# Shaping a minibinder against a PIN domain protein

A tryptophan sits in a surface loop of a PIN domain-containing protein from Rhodobacterales, its broad aromatic ring flanked by acidic residues. Nearby, a helix offers an isoleucine and a glutamate, and a second loop presents a proline and a histidine. Together they form the site for a helical minibinder of 65 residues.

Target sequence: MTKAFLDTCVLYPPILRDLLLGLADRGLYQPLWSESVAAEWLHTTARKGEPGAAEALARMRARWPGAEVAAAEAEWLDLPDPGDRHVLAGAIEGGAALLVTLNLRDFPRRSLAPHGLRAVPPDDLCMELWLAGREAVEAEVARVWPGLEGRPLRNALKKAELPRLGRALES

Starting binder: MSEEFLERLLRYIREALRRGMTASEAYAFLRRSDPELFARLRRKFGGRLGRVIAKYWKREKKKRQ

Folding the sequences together gives this model.
Amino acid sequence: MTKAFLDTCVLYPPILRDLLLGLADRGLYQPLWSESVAAEWLHTTARKGEPGAAEALARMRARWPGAEVAAAEAEWLDLPDPGDRHVLAGAIEGGAALLVTLNLRDFPRRSLAPHGLRAVPPDDLCMELWLAGREAVEAEVARVWPGLEGRPLRNALKKAELPRLGRALES
Amino acid sequence: MSEEFLERLLRYIREALRRGMTASEAYAFLRRSDPELFARLRRKFGGRLGRVIAKYWKREKKKRQ
Repeated sequence: MTKAFLDTCVLYPPILRDLLLGLADRGLYQPLWSESVAAEWLHTTARKGEPGAAEALARMRARWPGAEVAAAEAEWLDLPDPGDRHVLAGAIEGGAALLVTLNLRDFPRRSLAPHGLRAVPPDDLCMELWLAGREAVEAEVARVWPGLEGRPLRNALKKAELPRLGRALES
Repeated sequence: MSEEFLERLLRYIREALRRGMTASEAYAFLRRSDPELFARLRRKFGGRLGRVIAKYWKREKKKRQ
């Protein structure tokens, strides 16, 4: 089962998070995140006055007790943005195969490939899972967006950063 | 760290430098090339291991200049 490390930017949006974690709950992939990602997520939502991250993290920790990777020192890593080094450190420490992020430019292949990692957007992860088991992915999409189909569903998925999945499900 | 383990680590770091590797690549090189040594270093240093490897990589790189 593929280990996929979830960057803060794919956990922060509630609807995208709900889909990604629902797919993990079905056993379609093994989710990972780190103490540093959790801290960044909590800090960001607290600064913005947005509730719910602590409760979401508590549920995640209860459901996947081995998925939160201990914080690792990241200053030794060379990335375009020093603020992203902790994400790569966590993915390496956790032995992830995929780093799921919306910020692909921040994770160049030359920095990830030595560690057996690929950076993928959440859309690409969802497309891989859909091609491997269409019904399970479609059921989770229906759970997150109840009553939507056709063009309205495609538009909702596009807004959730899942445009390829939206096109695939419209057909 | 024992002198024996340090000398093994330094040999990998020197080889990594000969191949033009960055510190990050040297970490991955050690992990795949000597998993037993890597596991022992992981037990000793935990999440600090990357910084330890990068420290010795920088020291060895200066010696080559």

Every structure here is predicted, and every change in binding is a computer model's judgment of those structures, with nothing measured. Each candidate is made from the best design so far, called the parent, and compared with it. Substitutions always refer to the binder.

## The acidic loop and the face of helix 2

The first candidate carries R48K, in the binder's helix 4, where the arginine rests against the target's E73. The predicted outcome is no real change in binding, so the parent stays. The lysine leans on E73 just as the arginine does, which suggests that either long, positively charged side chain can supply this contact.

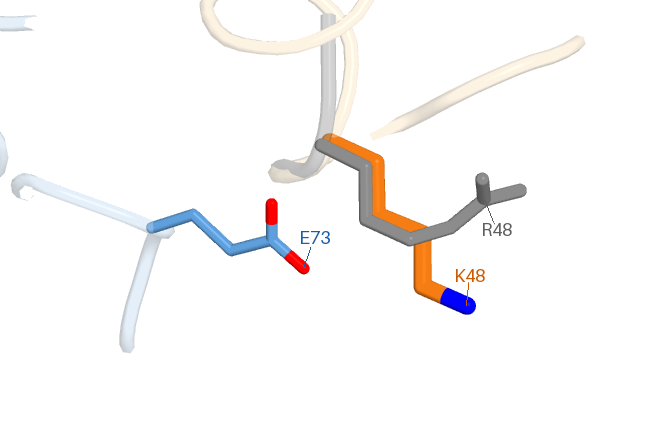
R48K beside the target's E73, with the old side chain in gray, the new one in orange and target residues in blue. Here and below, any dashes link polar atoms that lie close in one sampled model; only those that persist from model to model count as bonds in the text.

R31I replaces an arginine in helix 2 that only grazes the target's I92. With this substitution included, the binder is expected to underperform the parent by a wide margin. The candidate cannot be placed reliably on the target and is dropped. Losing so light a contact does not explain the result, though a stiff, branched isoleucine may fit poorly where an arginine can bend toward solvent.

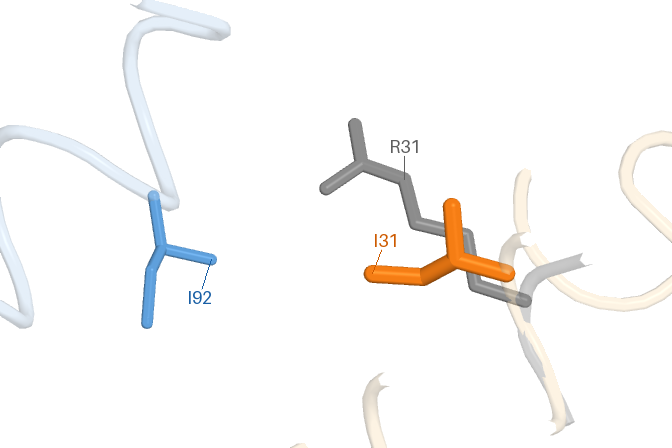
R31I, shown with the target's I92.

A28Q, also in helix 2, puts a longer, polar side chain in place of an alanine that lies against the target's P114. Predicted binding heads sharply downward, and the alanine stays. No dependable bound structure emerges. An alanine's methyl group lets a helix come very close to a proline ring, and glutamine probably needs more room than that leaves.

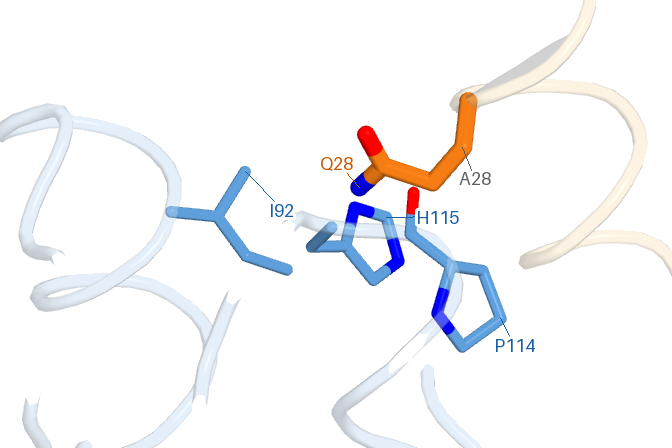
A28Q overlaid on the parent's pose, with the target's I92, P114 and H115.

## The contacts at E93 and P114

R42K changes an arginine in helix 3 that lies along the target's E93 and forms a salt bridge with it. Judged against the parent, this candidate's modelled hold on the target is firmer, and it becomes the new parent. The lysine keeps the salt bridge without the close packing. The contacts alone do not explain the gain, but the slimmer amine may pair with the glutamate more comfortably than arginine's broad guanidinium group.

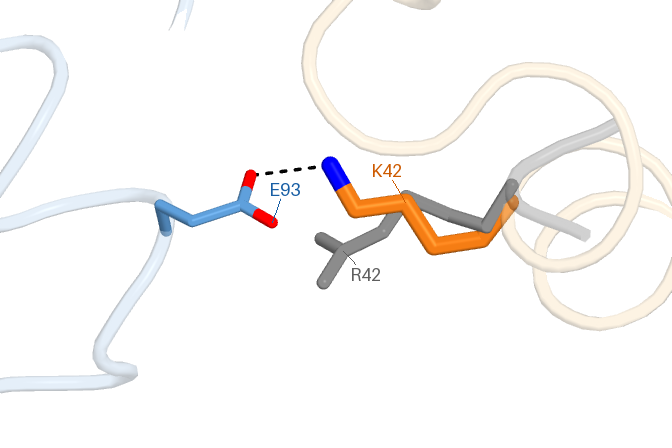
R42K, shown with the target's E93.

With K42 in place, A28M swaps the alanine facing the target's P114 for a flexible, nonpolar methionine. After this substitution, the binder shows a large loss in predicted affinity, and the parent is retained. The candidate has no convincing position on the target. Since methionine fares as glutamine does, size looks a likelier obstacle than polarity.

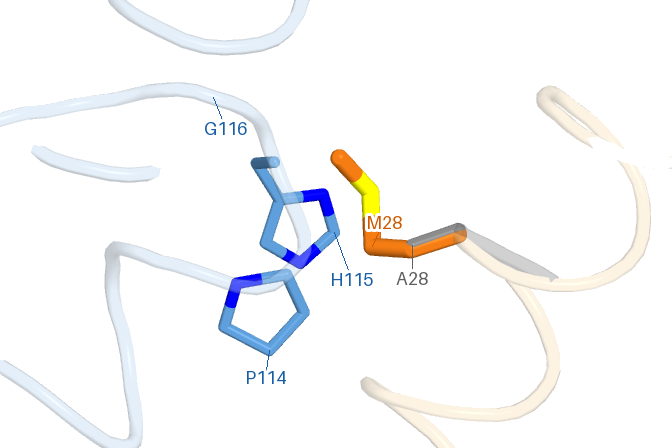
A28M overlaid on the parent's pose, with the target's P114, H115 and G116.

A28R brings a positive charge to the same spot, where the alanine meets the target's P114. Against the target, it makes for a far worse binder in the prediction and is set aside. The way the two proteins meet is again left uncertain. Bulk is the simplest reading, and repulsion from the target's nearby R110 could add to it.

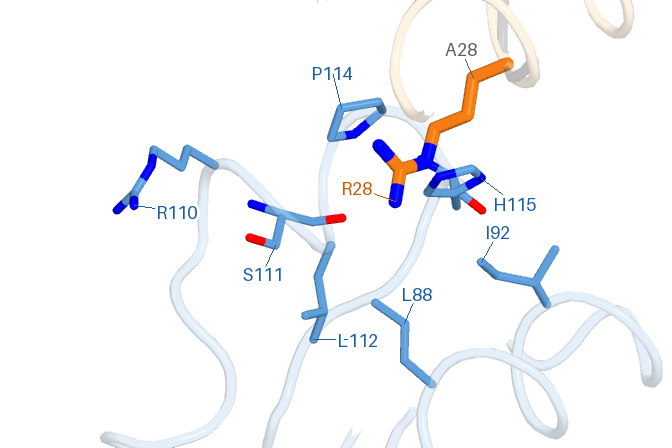
A28R overlaid on the parent's pose, among target residues including I92, R110, P114 and H115.

## Along helices 4, 1 and 2

G50Q adds a side chain in helix 4, at a glycine that makes only glancing contact with the target's tryptophan, W76. The computed outcome is a large loss of binding, so the glycine remains. There is no trustworthy complex from which to read new contacts. Glutamine normally suits a helix better than glycine does, so the cost probably arises at the interface, where a side chain could collide with the target's loop.

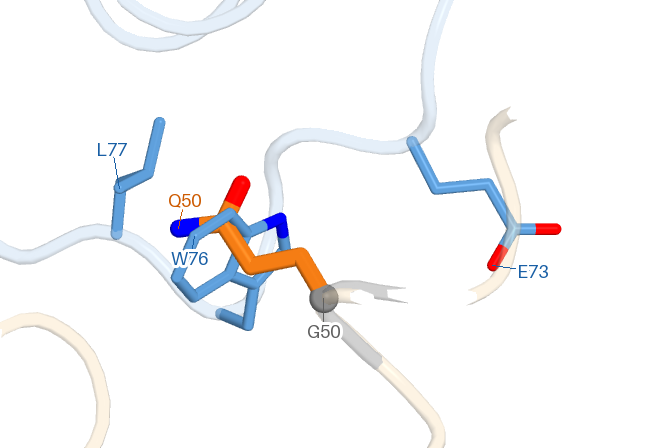
G50Q overlaid on the parent's pose, with the target's E73, W76 and L77.

F5D trades an aromatic ring for a small acid in helix 1, where the phenylalanine has no lasting contact with the target. With F5D included, the binder is predicted to track the parent closely, and the substitution is not kept. The aspartate makes no steady contact either, while elsewhere the binder's Y27 loses touch with the target's H115. Position 5 seems to matter little to the interface, although that says little about its role in the binder's own stability.

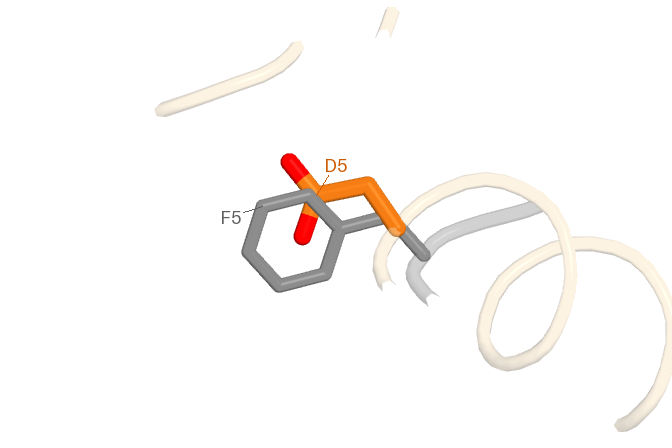
F5D, with no target residue near enough to draw.

A28I offers the target's P114 a branched, hydrophobic side chain in place of the alanine it touches. The direction of predicted binding is steeply downward, and the parent stands. No reliable binding arrangement appears. Isoleucine is shorter than the earlier replacements, but it carries its bulk right beside the backbone, which is consistent with a very tight space.

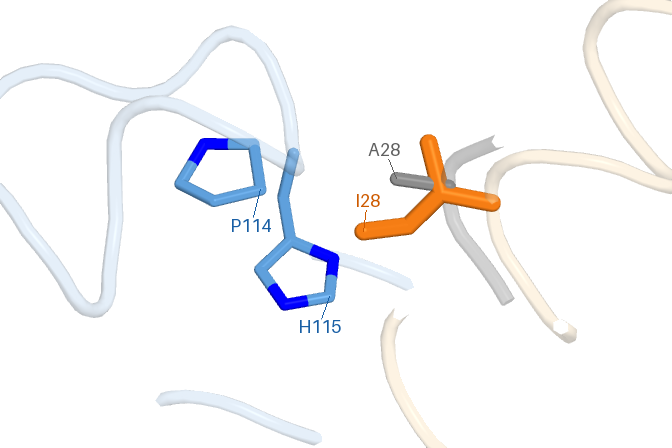
A28I, shown with the target's P114 and H115.

## The binder's loop and the helices before it

G47L falls in the loop leading into helix 4, where the glycine's backbone forms a hydrogen bond with the backbone of the target's E73. Compared with the parent, the candidate has a firmer predicted grip, and L47 is carried forward alongside K42.

The backbone hydrogen bond survives, and the leucine settles against the target's A70, A72 and E93. The binder's A28 also gains contact with the target's H115. The likely benefit is that leucine covers a small nonpolar patch, made of alanine methyl groups and the carbon stem of the glutamate, which glycine has no side chain to reach.

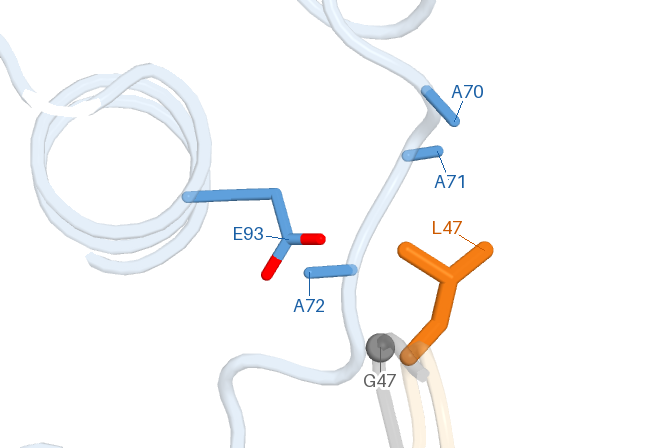
G47L, shown with the target's A70, A71, A72 and E93.

The next candidate combines A28T with K42R. In the parent, A28 touches the target's P114 and H115, and K42 forms the salt bridge to the target's E93. After both substitutions, computed affinity falls far below the parent's, and neither is kept. The complex is too uncertain to interpret, and the two effects cannot be separated. Still, threonine fits the pattern of larger residues faring badly at position 28, and the arginine reverses an earlier gain.

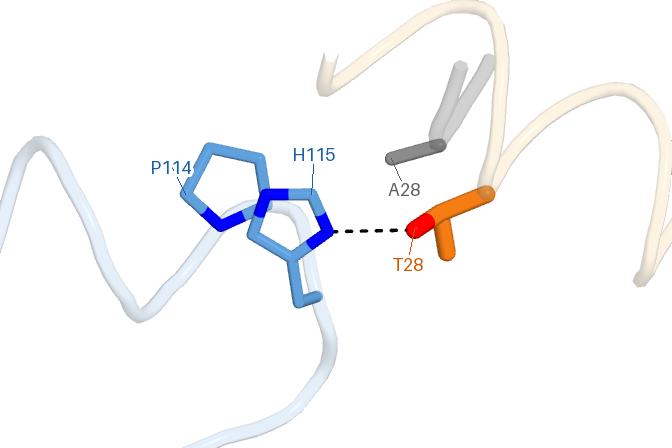
A28T, shown with the target's P114 and H115.

Another pairing joins S33T to K42R. The serine, in helix 2, has no persistent contact with the target, while the lysine pairs with the target's E93. Together the substitutions make for a much worse predicted binder, and the parent is unchanged. T33 makes no steady contact, and R42 still forms the salt bridge, so the contacts do not account for the drop. The earlier preference for lysine may contribute, as may a branched threonine sitting awkwardly in the helix.

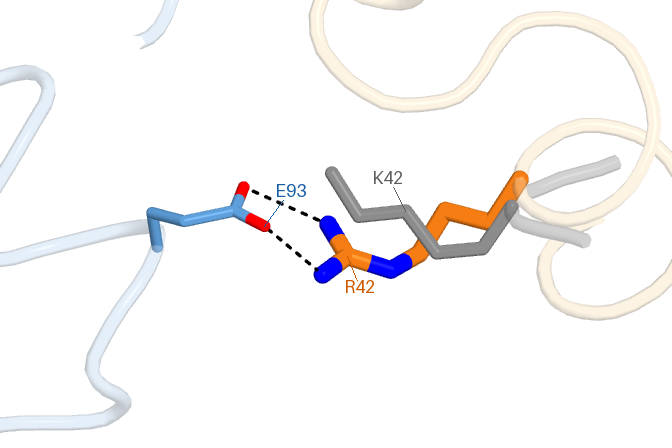
K42R, shown with the target's E93.

## Around the target's W76

R51K alters an arginine in helix 4 that rests on the target's E73 and forms salt bridges with both E73 and E75. The modelled outcome is essentially unchanged binding, so the parent keeps its arginine. The lysine preserves both salt bridges and shifts its packing to E75, while the binder's R48 loses its packing against E73. Either positive residue appears able to serve this acidic stretch.

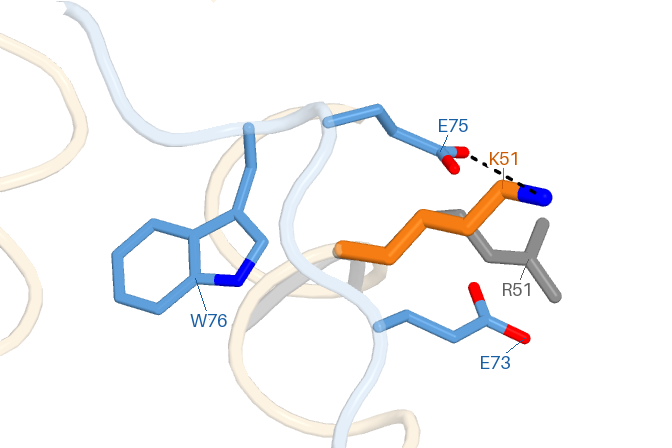
R51K, shown with the target's E73, E75 and W76.

R51K then appears together with A54Y, a turn further along helix 4. The parent's R51 engages the target's E73 and E75, and its A54 just brushes the target's W76. With both substitutions included, the binder is expected to outbind the parent, and this candidate takes over as parent.

The tyrosine lies against the target's E75 and W76, while K51 touches E73 without either salt bridge. Helix 2 adjusts too: the binder's S24 gains contact with the target's L77, its E25 leaves the target's P114, and its Y27 and A28 leave the target's H115. Because R51K alone makes little difference to the same parent, the tyrosine is the likely source of the gain. Its ring probably covers tryptophan surface that alanine can scarcely reach, although it is not tested without K51.

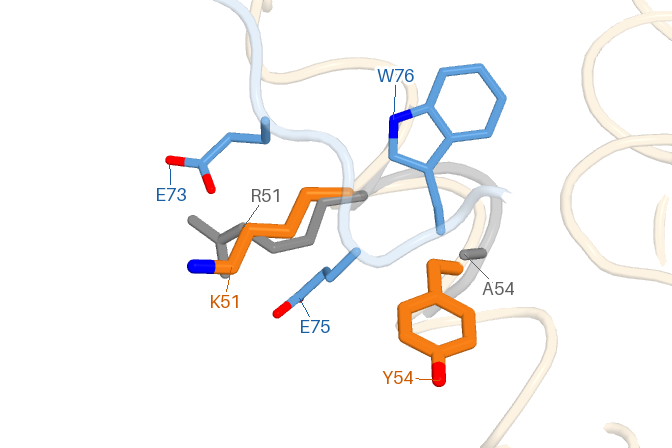
R51K and A54Y, shown with the target's E73, E75 and W76.

G50S places a small, polar side chain on the helix 4 glycine that skims the target's W76. Predicted binding moves a long way downward, and the glycine is retained. The candidate finds no well-defined place on the target. With serine faring as poorly as glutamine, it seems that even a small side chain may keep helix 4 from approaching the loop.

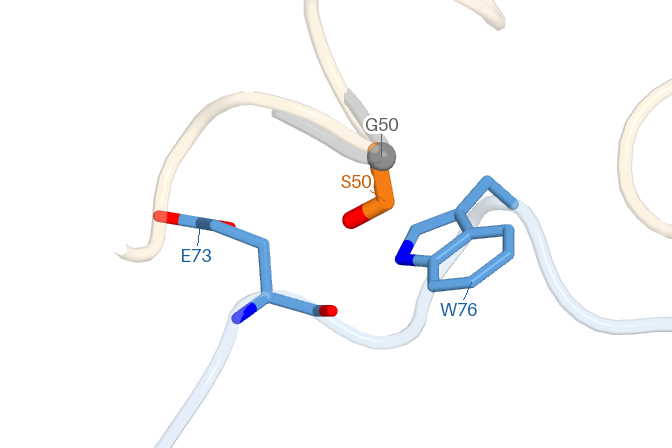
G50S overlaid on the parent's pose, with the target's E73 and W76.

S24F and R48E arrive together. The binder's S24, in helix 2, nestles against the target's W76 and L77 and forms a hydrogen bond to H115, while its R48 has only faint contact with the target's E73. Set beside the parent, this candidate's computed hold is far looser, and it is dropped. No credible bound arrangement is available to inspect. Phenylalanine removes a hydroxyl and adds bulk in a snug spot, and glutamate brings negative charge toward an acidic loop, so either or both could be responsible.

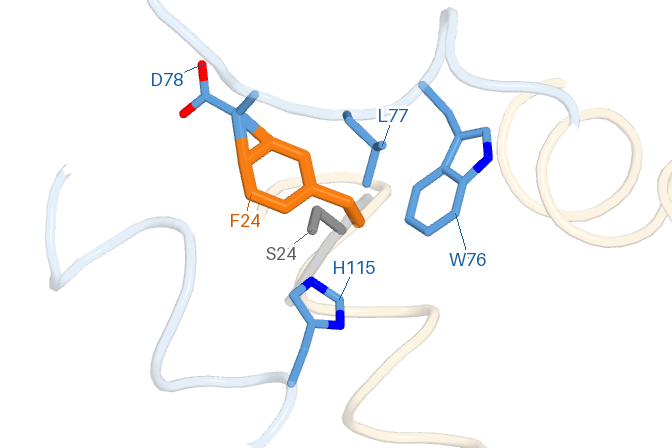
S24F, shown with the target's W76, L77, D78 and H115.

R31I is paired with Y54H. The parent's R31 lightly touches the target's I92, and its Y54 covers the target's E75 and W76. After these substitutions, the binder is predicted to lose much of its affinity, so the parent stays. Its placement on the target is unresolved. R31I is very costly by itself in the starting design and could be enough to explain this result, which leaves the effect of the smaller, more polar histidine unknown.

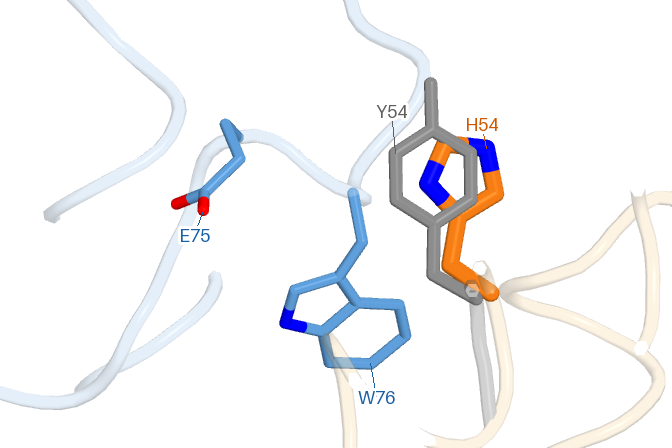
Y54H, shown with the target's E75 and W76.

## The interface as a whole

The best design of the series carries R42K, G47L, R51K and A54Y, and its predicted binding is far better than that of the starting binder.

Final binder: MSEEFLERLLRYIREALRRGMTASEAYAFLRRSDPELFARLKRKFGLRLGKVIYKYWKREKKKRQ

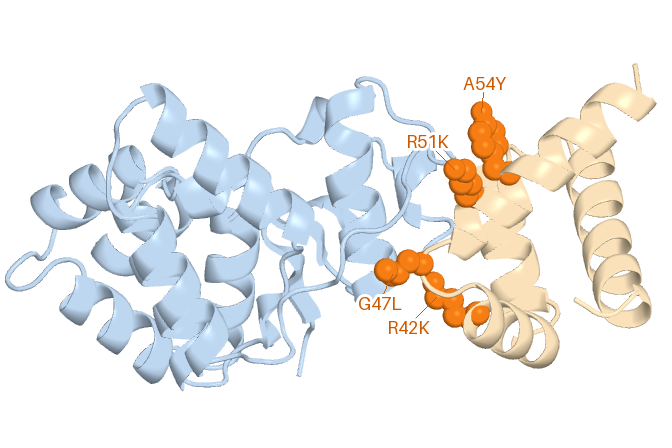
The whole final complex, with the target in pale blue, the binder in pale orange and the side chains that differ from the start as orange spheres.

The predictions favor a binder that surrounds the target's W76 and covers the nonpolar surface nearby. Binder residues S24, Y27 and Y54 all meet the tryptophan, with the small serine also touching the target's L77 and forming a hydrogen bond to its H115. Y27 is never varied, so the case for it rests on contacts alone. Added bulk is favored as an aromatic tyrosine at position 54 and as a hydrophobic leucine at position 47, over the target's A70, A72 and E93.

Opposite the target's acids, the favored design keeps positive side chains. Lysine is preferred to arginine at binder position 42, facing the target's E93, whereas the two are about interchangeable at positions 48 and 51, near the target's E73.

Where the proteins come closest, the predictions favor staying small: alanine at binder position 28, against the target's P114, and glycine at position 50, beside the target's W76. They argue against enlarging either residue and against replacing R31 with isoleucine. S24F, R48E, S33T and Y54H deserve caution, though each appears only in a losing pair. As G50 and R31 suggest, a residue that hardly touches this target is not necessarily free to change.